Mutating a nanobody against a Micromonospora acyl carrier protein

The target is an acyl carrier protein from Micromonospora. Its binding site combines a helical surface, rich in hydrophobic side chains, with an adjoining loop.

Target sequence: MPIQESELIDTVKRVLADVTHDDAVLEMDLDTQLREDLGIDSMTSLTFLMALEDAVDGFFVDATTLEAEHFQTIGSIYEYVRTQLSTAKIA

Starting nanobody (VHH) sequence: QVQLVESGGGLVQAGGSLRLSCAASGSISNVLFTGWYRQAPGKQRELVATISADGRIEYADSVKGRFTISRDNAKNTVYLQMNSLKPEDTAVYYCRHIIFDDSGLTSYWGQGTQVTVSS

All structures and outcomes here are computed predictions, not laboratory measurements. Residues are numbered sequentially along each chain, without an antibody numbering scheme.

The target's helical surface includes Ser42, Leu46, Leu49, Met50 and Glu53, and the loop contributes residues from Phe60 to Glu67. Each trial mutates the template, the best binder so far, and is compared with it.

1. With R56T, predicted binding to the target gets far worse. In the template, CDR2 residue Arg56 forms a salt bridge with target Glu53, rests against Phe60 and hydrogen bonds to the Val61 backbone. The variant cannot be placed reliably on the target, probably because threonine lacks the reach and charge for these interactions. Arg56 stays.

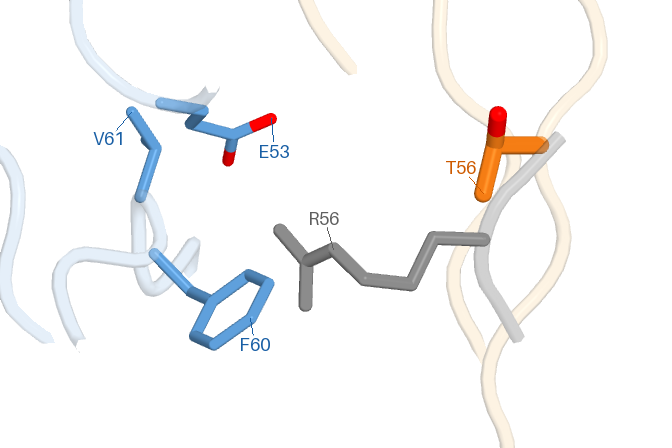
R56T is shown with the old side chain in gray, the new one in orange, and target Glu53, Phe60 and Val61 in blue. These views use one predicted model apiece and draw its polar contacts as dashes; the text goes by what most predictions agree on, which may be fewer bonds.

2. In the R56K variant, predicted recognition of the target is poorer than in the template. Lysine keeps the positive charge and costs less than threonine, yet no dependable binding mode emerges. Charge alone seems insufficient: arginine's broad guanidinium group may be needed to engage target Glu53 and the Val61 backbone together. The mutation is dropped.

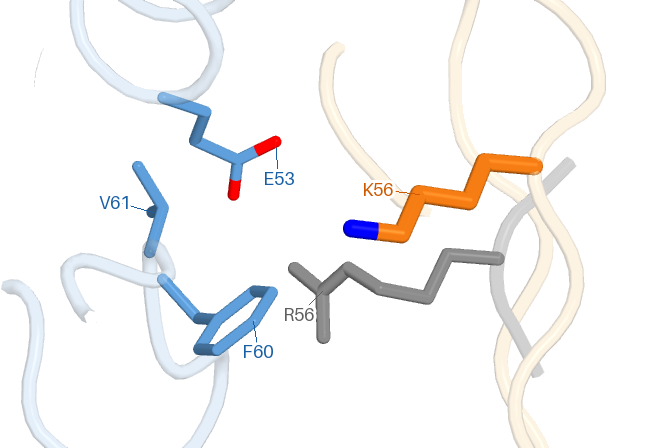
R56K is shown with target Glu53, Phe60 and Val61.

3. In this binder, L32S greatly reduces predicted binding. Leu32 in CDR1 lies against target Leu46 and Leu49, whereas the serine variant has no well-defined position on the target. A small polar side chain presumably leaves this hydrophobic patch poorly covered. Leu32 is retained.

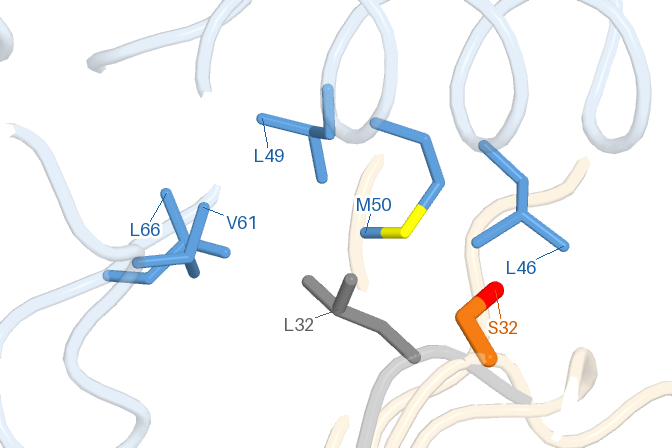
L32S is shown with target Leu46, Leu49, Met50, Val61 and Leu66.

4. D54V/L105F appears to impair modelled binding severely. In the template, CDR2 Asp54 touches target Met50 close to Glu53, and CDR3 Leu105 sits against target Leu66, Glu67 and Ala68. The variant gives no trustworthy complex. Phenylalanine may be too bulky, or valine ill suited to a spot beside a charged group, but the two effects cannot be separated. Neither mutation is kept.

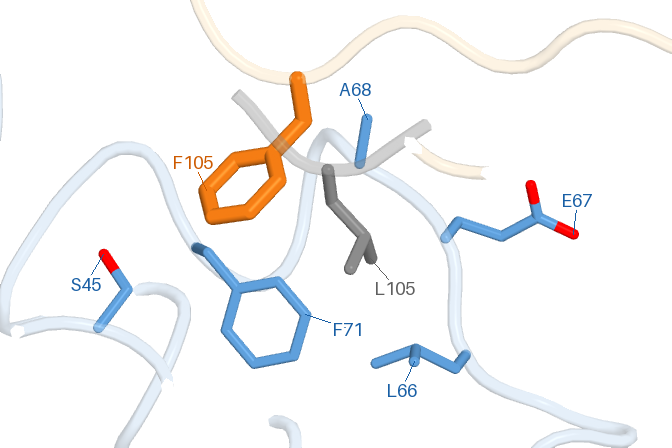
L105F is shown with target Ser45, Leu66, Glu67, Ala68 and Phe71.

5. After D102W, the binder is expected to show a large loss in affinity. CDR3 Asp102 hydrogen bonds through its backbone to target Arg35, and with tryptophan the binder's placement becomes uncertain. That bond alone does not explain the loss, since tryptophan has the same backbone atoms. Added bulk, or lost negative charge near the arginine, may be responsible. The template is unchanged.

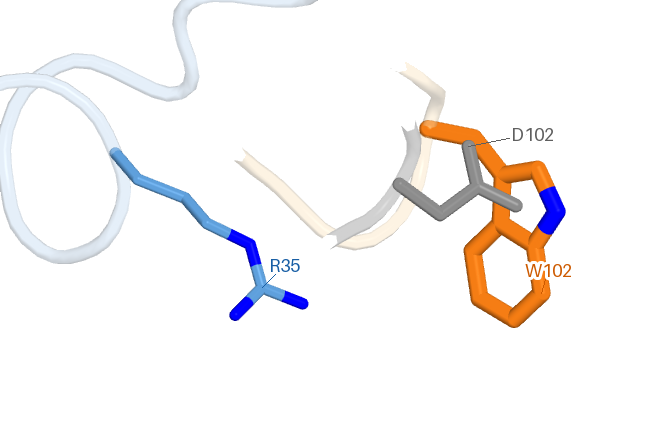
D102W is shown with target Arg35.

6. With S103Q, predicted binding stays about where it was. Both serine and glutamine at this CDR3 position only graze target Arg35, so the longer polar side chain seems to add nothing useful. The template keeps Ser103.

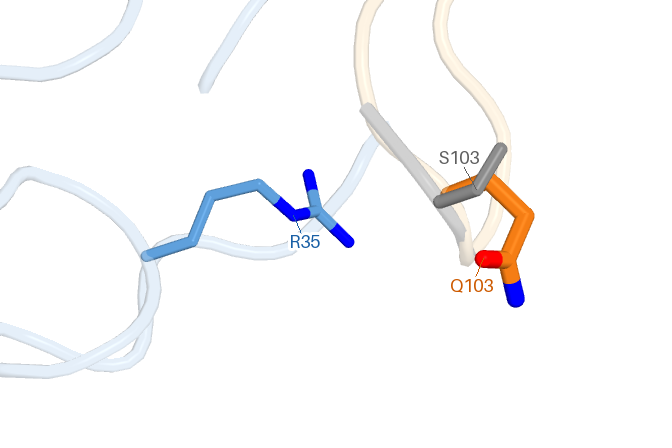
S103Q is shown with target Arg35.

7. In the T34A variant, predicted recognition is improved over the template. Neither threonine nor alanine at this CDR1 position contacts the target consistently, so the contacts do not explain the gain. An indirect effect on the neighbouring binder residues Leu32 and Phe33 is possible. T34A enters the template.

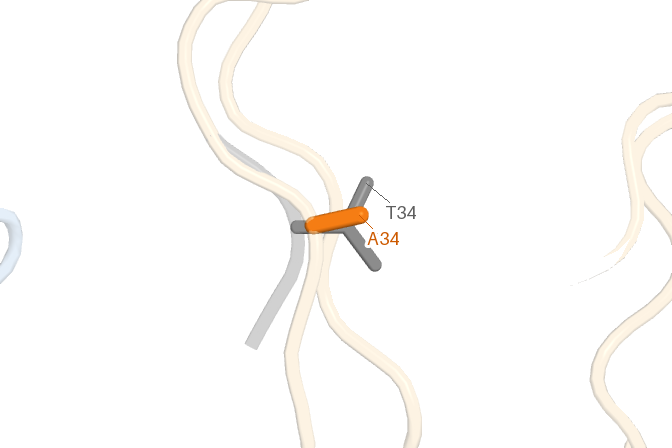
T34A is shown, with no target residue near enough to draw.

8. In this binder, D54N boosts predicted binding. CDR2 Asp54 touches target Met50 but holds a negative charge near that of Glu53. Asparagine preserves the Met50 contact and hydrogen bonds to Glu53. The gain likely comes from exchanging a repelling carboxylate for a neutral hydrogen bond donor of nearly the same shape. The template now carries T34A/D54N.

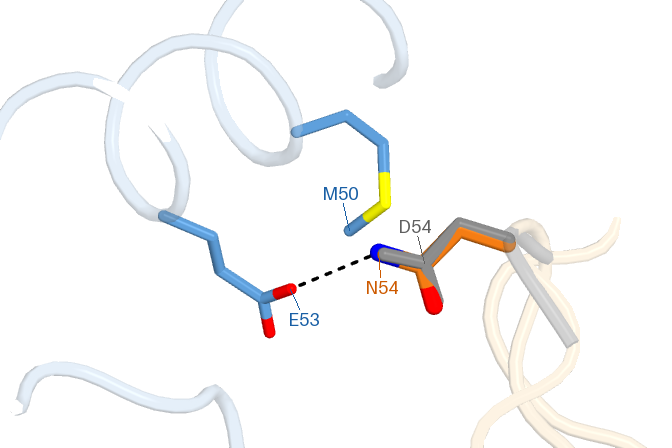
D54N is shown with target Met50 and Glu53.

9. R96I/G104E appears to impair modelled binding greatly. In CDR3, Arg96 hydrogen bonds to the backbone of target Ala63, and Gly104 just brushes target Arg35. No reliable arrangement is found for the variant. An isoleucine side chain cannot donate that hydrogen bond, and replacing glycine may restrict the loop's shape, so either mutation could be responsible. Both are discarded.

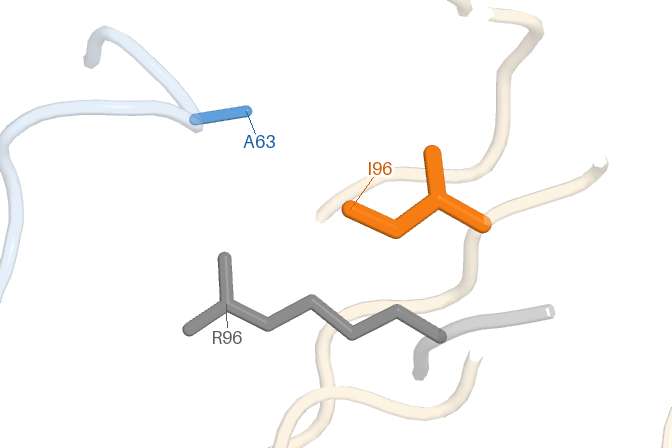
R96I is shown with target Ala63.

10. After E58V/T106H, the binder's expected affinity is roughly level with the template's. Position 58 in CDR2 and position 106 in CDR3 make no lasting contact with the target before or after mutation, which probably accounts for the tolerance. The pair is not carried forward.

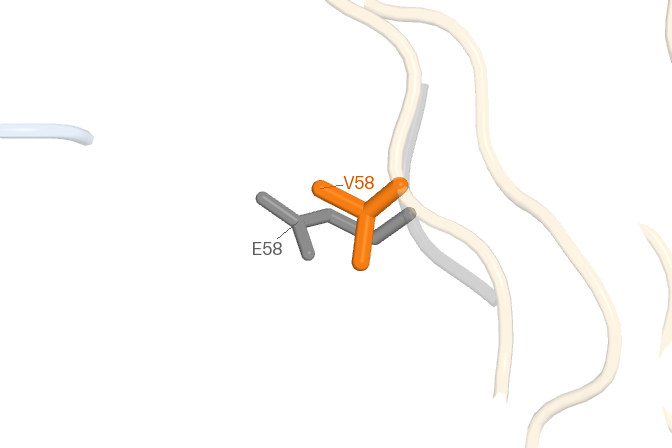
E58V is shown, with no target residue within drawing range.

11. With F33Q, predicted binding gets far worse. CDR1 Phe33 lies across target Val61, Asp62 and Ala63, while the glutamine variant finds no convincing fit. A flexible polar side chain is probably a poor substitute for a flat, nonpolar ring against this loop. Phe33 stays.

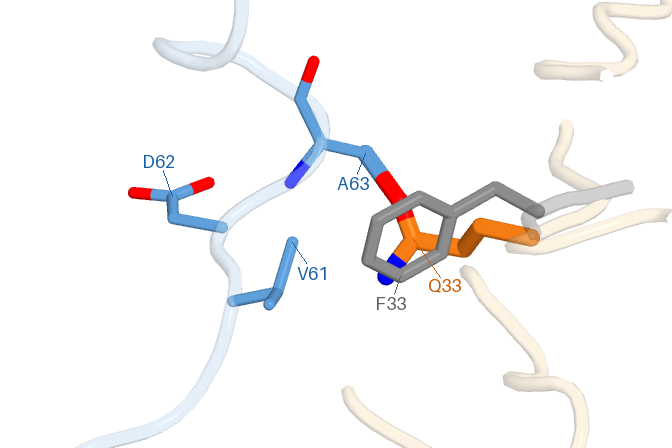
F33Q is shown with target Val61, Asp62 and Ala63.

12. In the R56E variant, predicted recognition is much poorer than in the template. Glutamate loses the arginine's interactions with target Glu53, Phe60 and Val61 and forms no stable replacements. Repulsion from Glu53 may contribute, although the losses with threonine and lysine suggest that removing arginine is damaging in itself. The mutation is rejected.

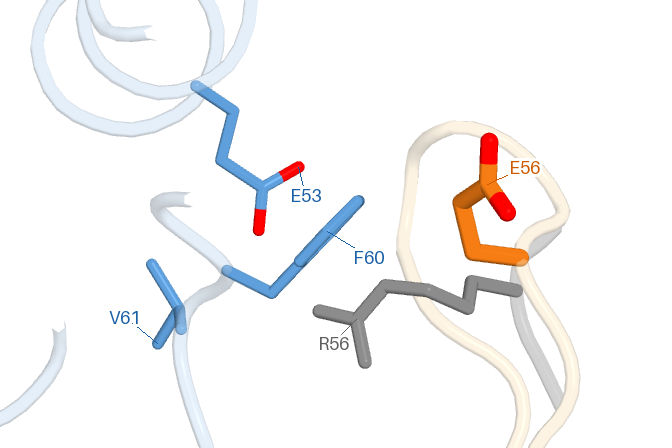
R56E is shown with target Glu53, Phe60 and Val61.

13. In this binder, E58T does not appreciably alter predicted binding. Like glutamate, threonine at this CDR2 position has no persistent partner on the target. Together with trial 10, this suggests that the negative charge here matters little. The template keeps Glu58.

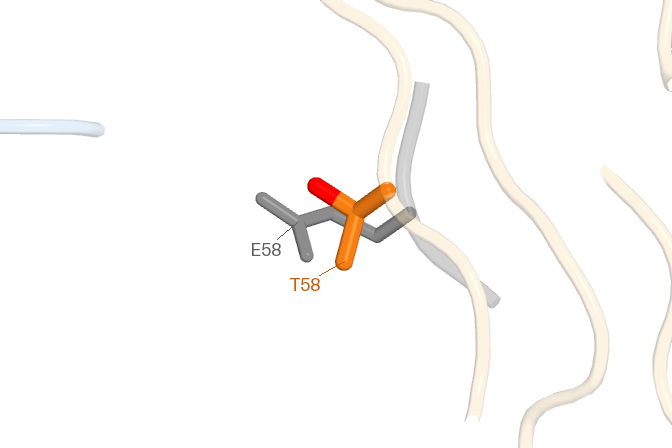
E58T is shown, with no target residue close enough to appear.

14. F33I/R56L appears to weaken modelled binding sharply. Binder Ile33 still meets target Val61 and Ala63 but no longer reaches Asp62. Binder Leu56 stays against target Phe60 but lacks the Glu53 salt bridge and the Val61 hydrogen bond. The bond from binder Arg96 to the target Ala63 backbone also disappears. Hydrophobic contact alone seems insufficient along this loop, though each mutation's share of the loss is unknown. Neither is kept.

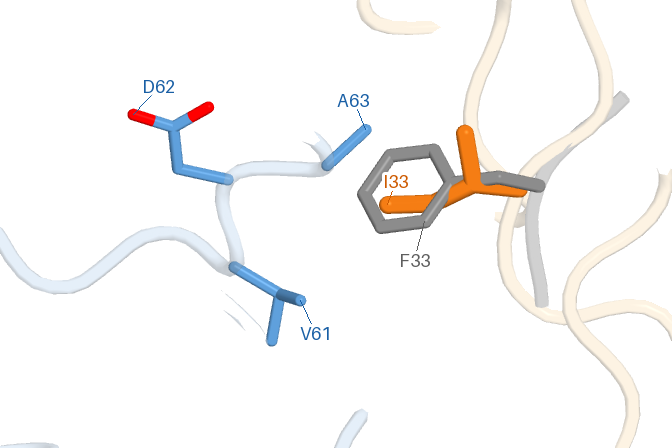
F33I is shown with target Val61, Asp62 and Ala63.

15. After F33Y/L105I, the binder shows a large loss in predicted affinity. The template's Phe33 covers target Val61 to Ala63, and its Leu105 covers target Leu66 to Ala68, but the variant cannot be positioned with confidence. Both changes are conservative, adding a hydroxyl and moving a branch point, which suggests that at least one position needs a close fit. The template stands.

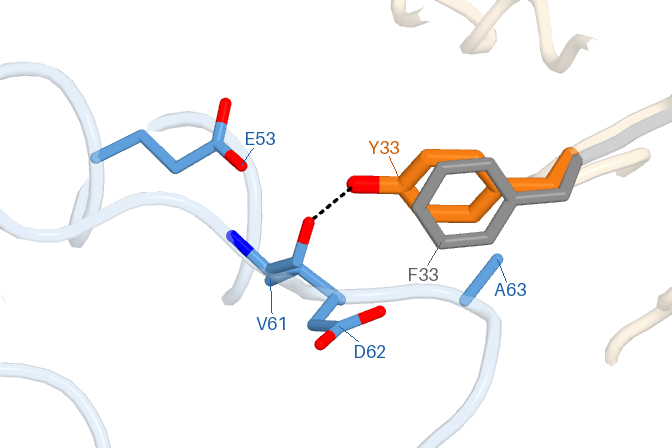
F33Y is shown with target Glu53, Val61, Asp62 and Ala63.

16. With F100W, computed binding gets much worse. CDR3 Phe100 nestles among target Ser42, Ser45, Leu46, Leu49 and Phe71. Tryptophan still touches the serines and Phe71 but loses the leucines. The larger ring probably cannot settle into the same space, and so gives up hydrophobic contact despite its size. Phe100 is retained.

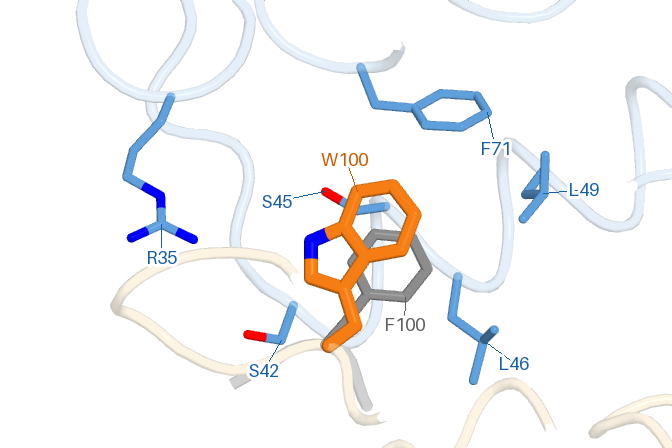
F100W is shown with target Arg35, Ser42, Ser45, Leu46, Leu49 and Phe71.

17. In the S52A/I99L variant, predicted recognition is better than in the template. Neither position 52 in CDR2 nor position 99 in CDR3 engages the target steadily, before or after, so the contacts offer no explanation. The changes might adjust neighbouring binder residues such as Ala53, Ile98 and Phe100, but neither can be credited alone. Both enter the template.

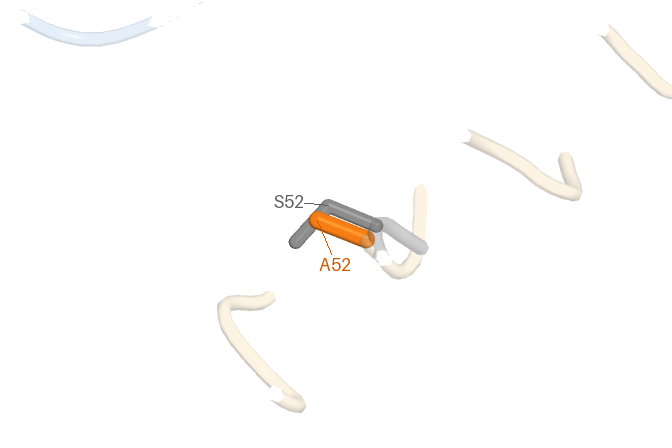
S52A is shown, with no target residue near enough to include.

The best design overall carries T34A/S52A/D54N/I99L and is predicted to bind far better than the starting nanobody, with moderate confidence in the modelled interface.

Final sequence: QVQLVESGGGLVQAGGSLRLSCAASGSISNVLFAGWYRQAPGKQRELVATIAANGRIEYADSVKGRFTISRDNAKNTVYLQMNSLKPEDTAVYYCRHILFDDSGLTSYWGQGTQVTVSS

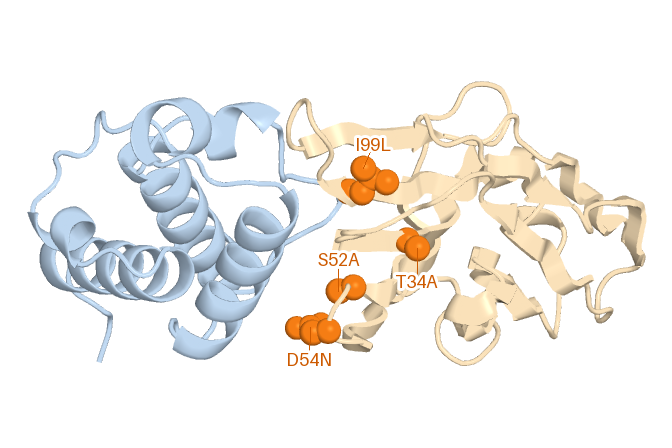
The whole final complex shows the target in pale blue, the binder in pale orange, and the side chains changed by T34A/S52A/D54N/I99L as orange spheres.

Most starting contacts persist in this model. Binder Asn30 still touches target Ser42 and Met43, but the hydrogen bond to Ser42 now comes from the backbone of binder Asp101. The bond between binder Asp102 and target Arg35 is no longer seen.

Against this target, the predictions favor closely fitted hydrophobic side chains combined with specific polar ones. Binder Leu32 and Phe100 cover the helical patch at target Leu46 and Leu49, while binder Phe33 and Leu105 lie along the target loop, although Leu105 is tested only in paired mutations. Near target Glu53, the preferred binder residues are arginine at 56, which also reaches the loop backbone, and neutral asparagine in place of aspartate at 54. Binder Arg96 offers a further bond to the loop backbone, but its contribution is not isolated. Small changes beside the contact residues, namely T34A and the S52A/I99L pair, are also favored, and binder positions 58, 103 and 106 tolerate the substitutions tried. The predictions argue against replacing the binder's Arg56, even with lysine, putting polar side chains at its positions 32 or 33, or introducing tryptophan at 100 or 102.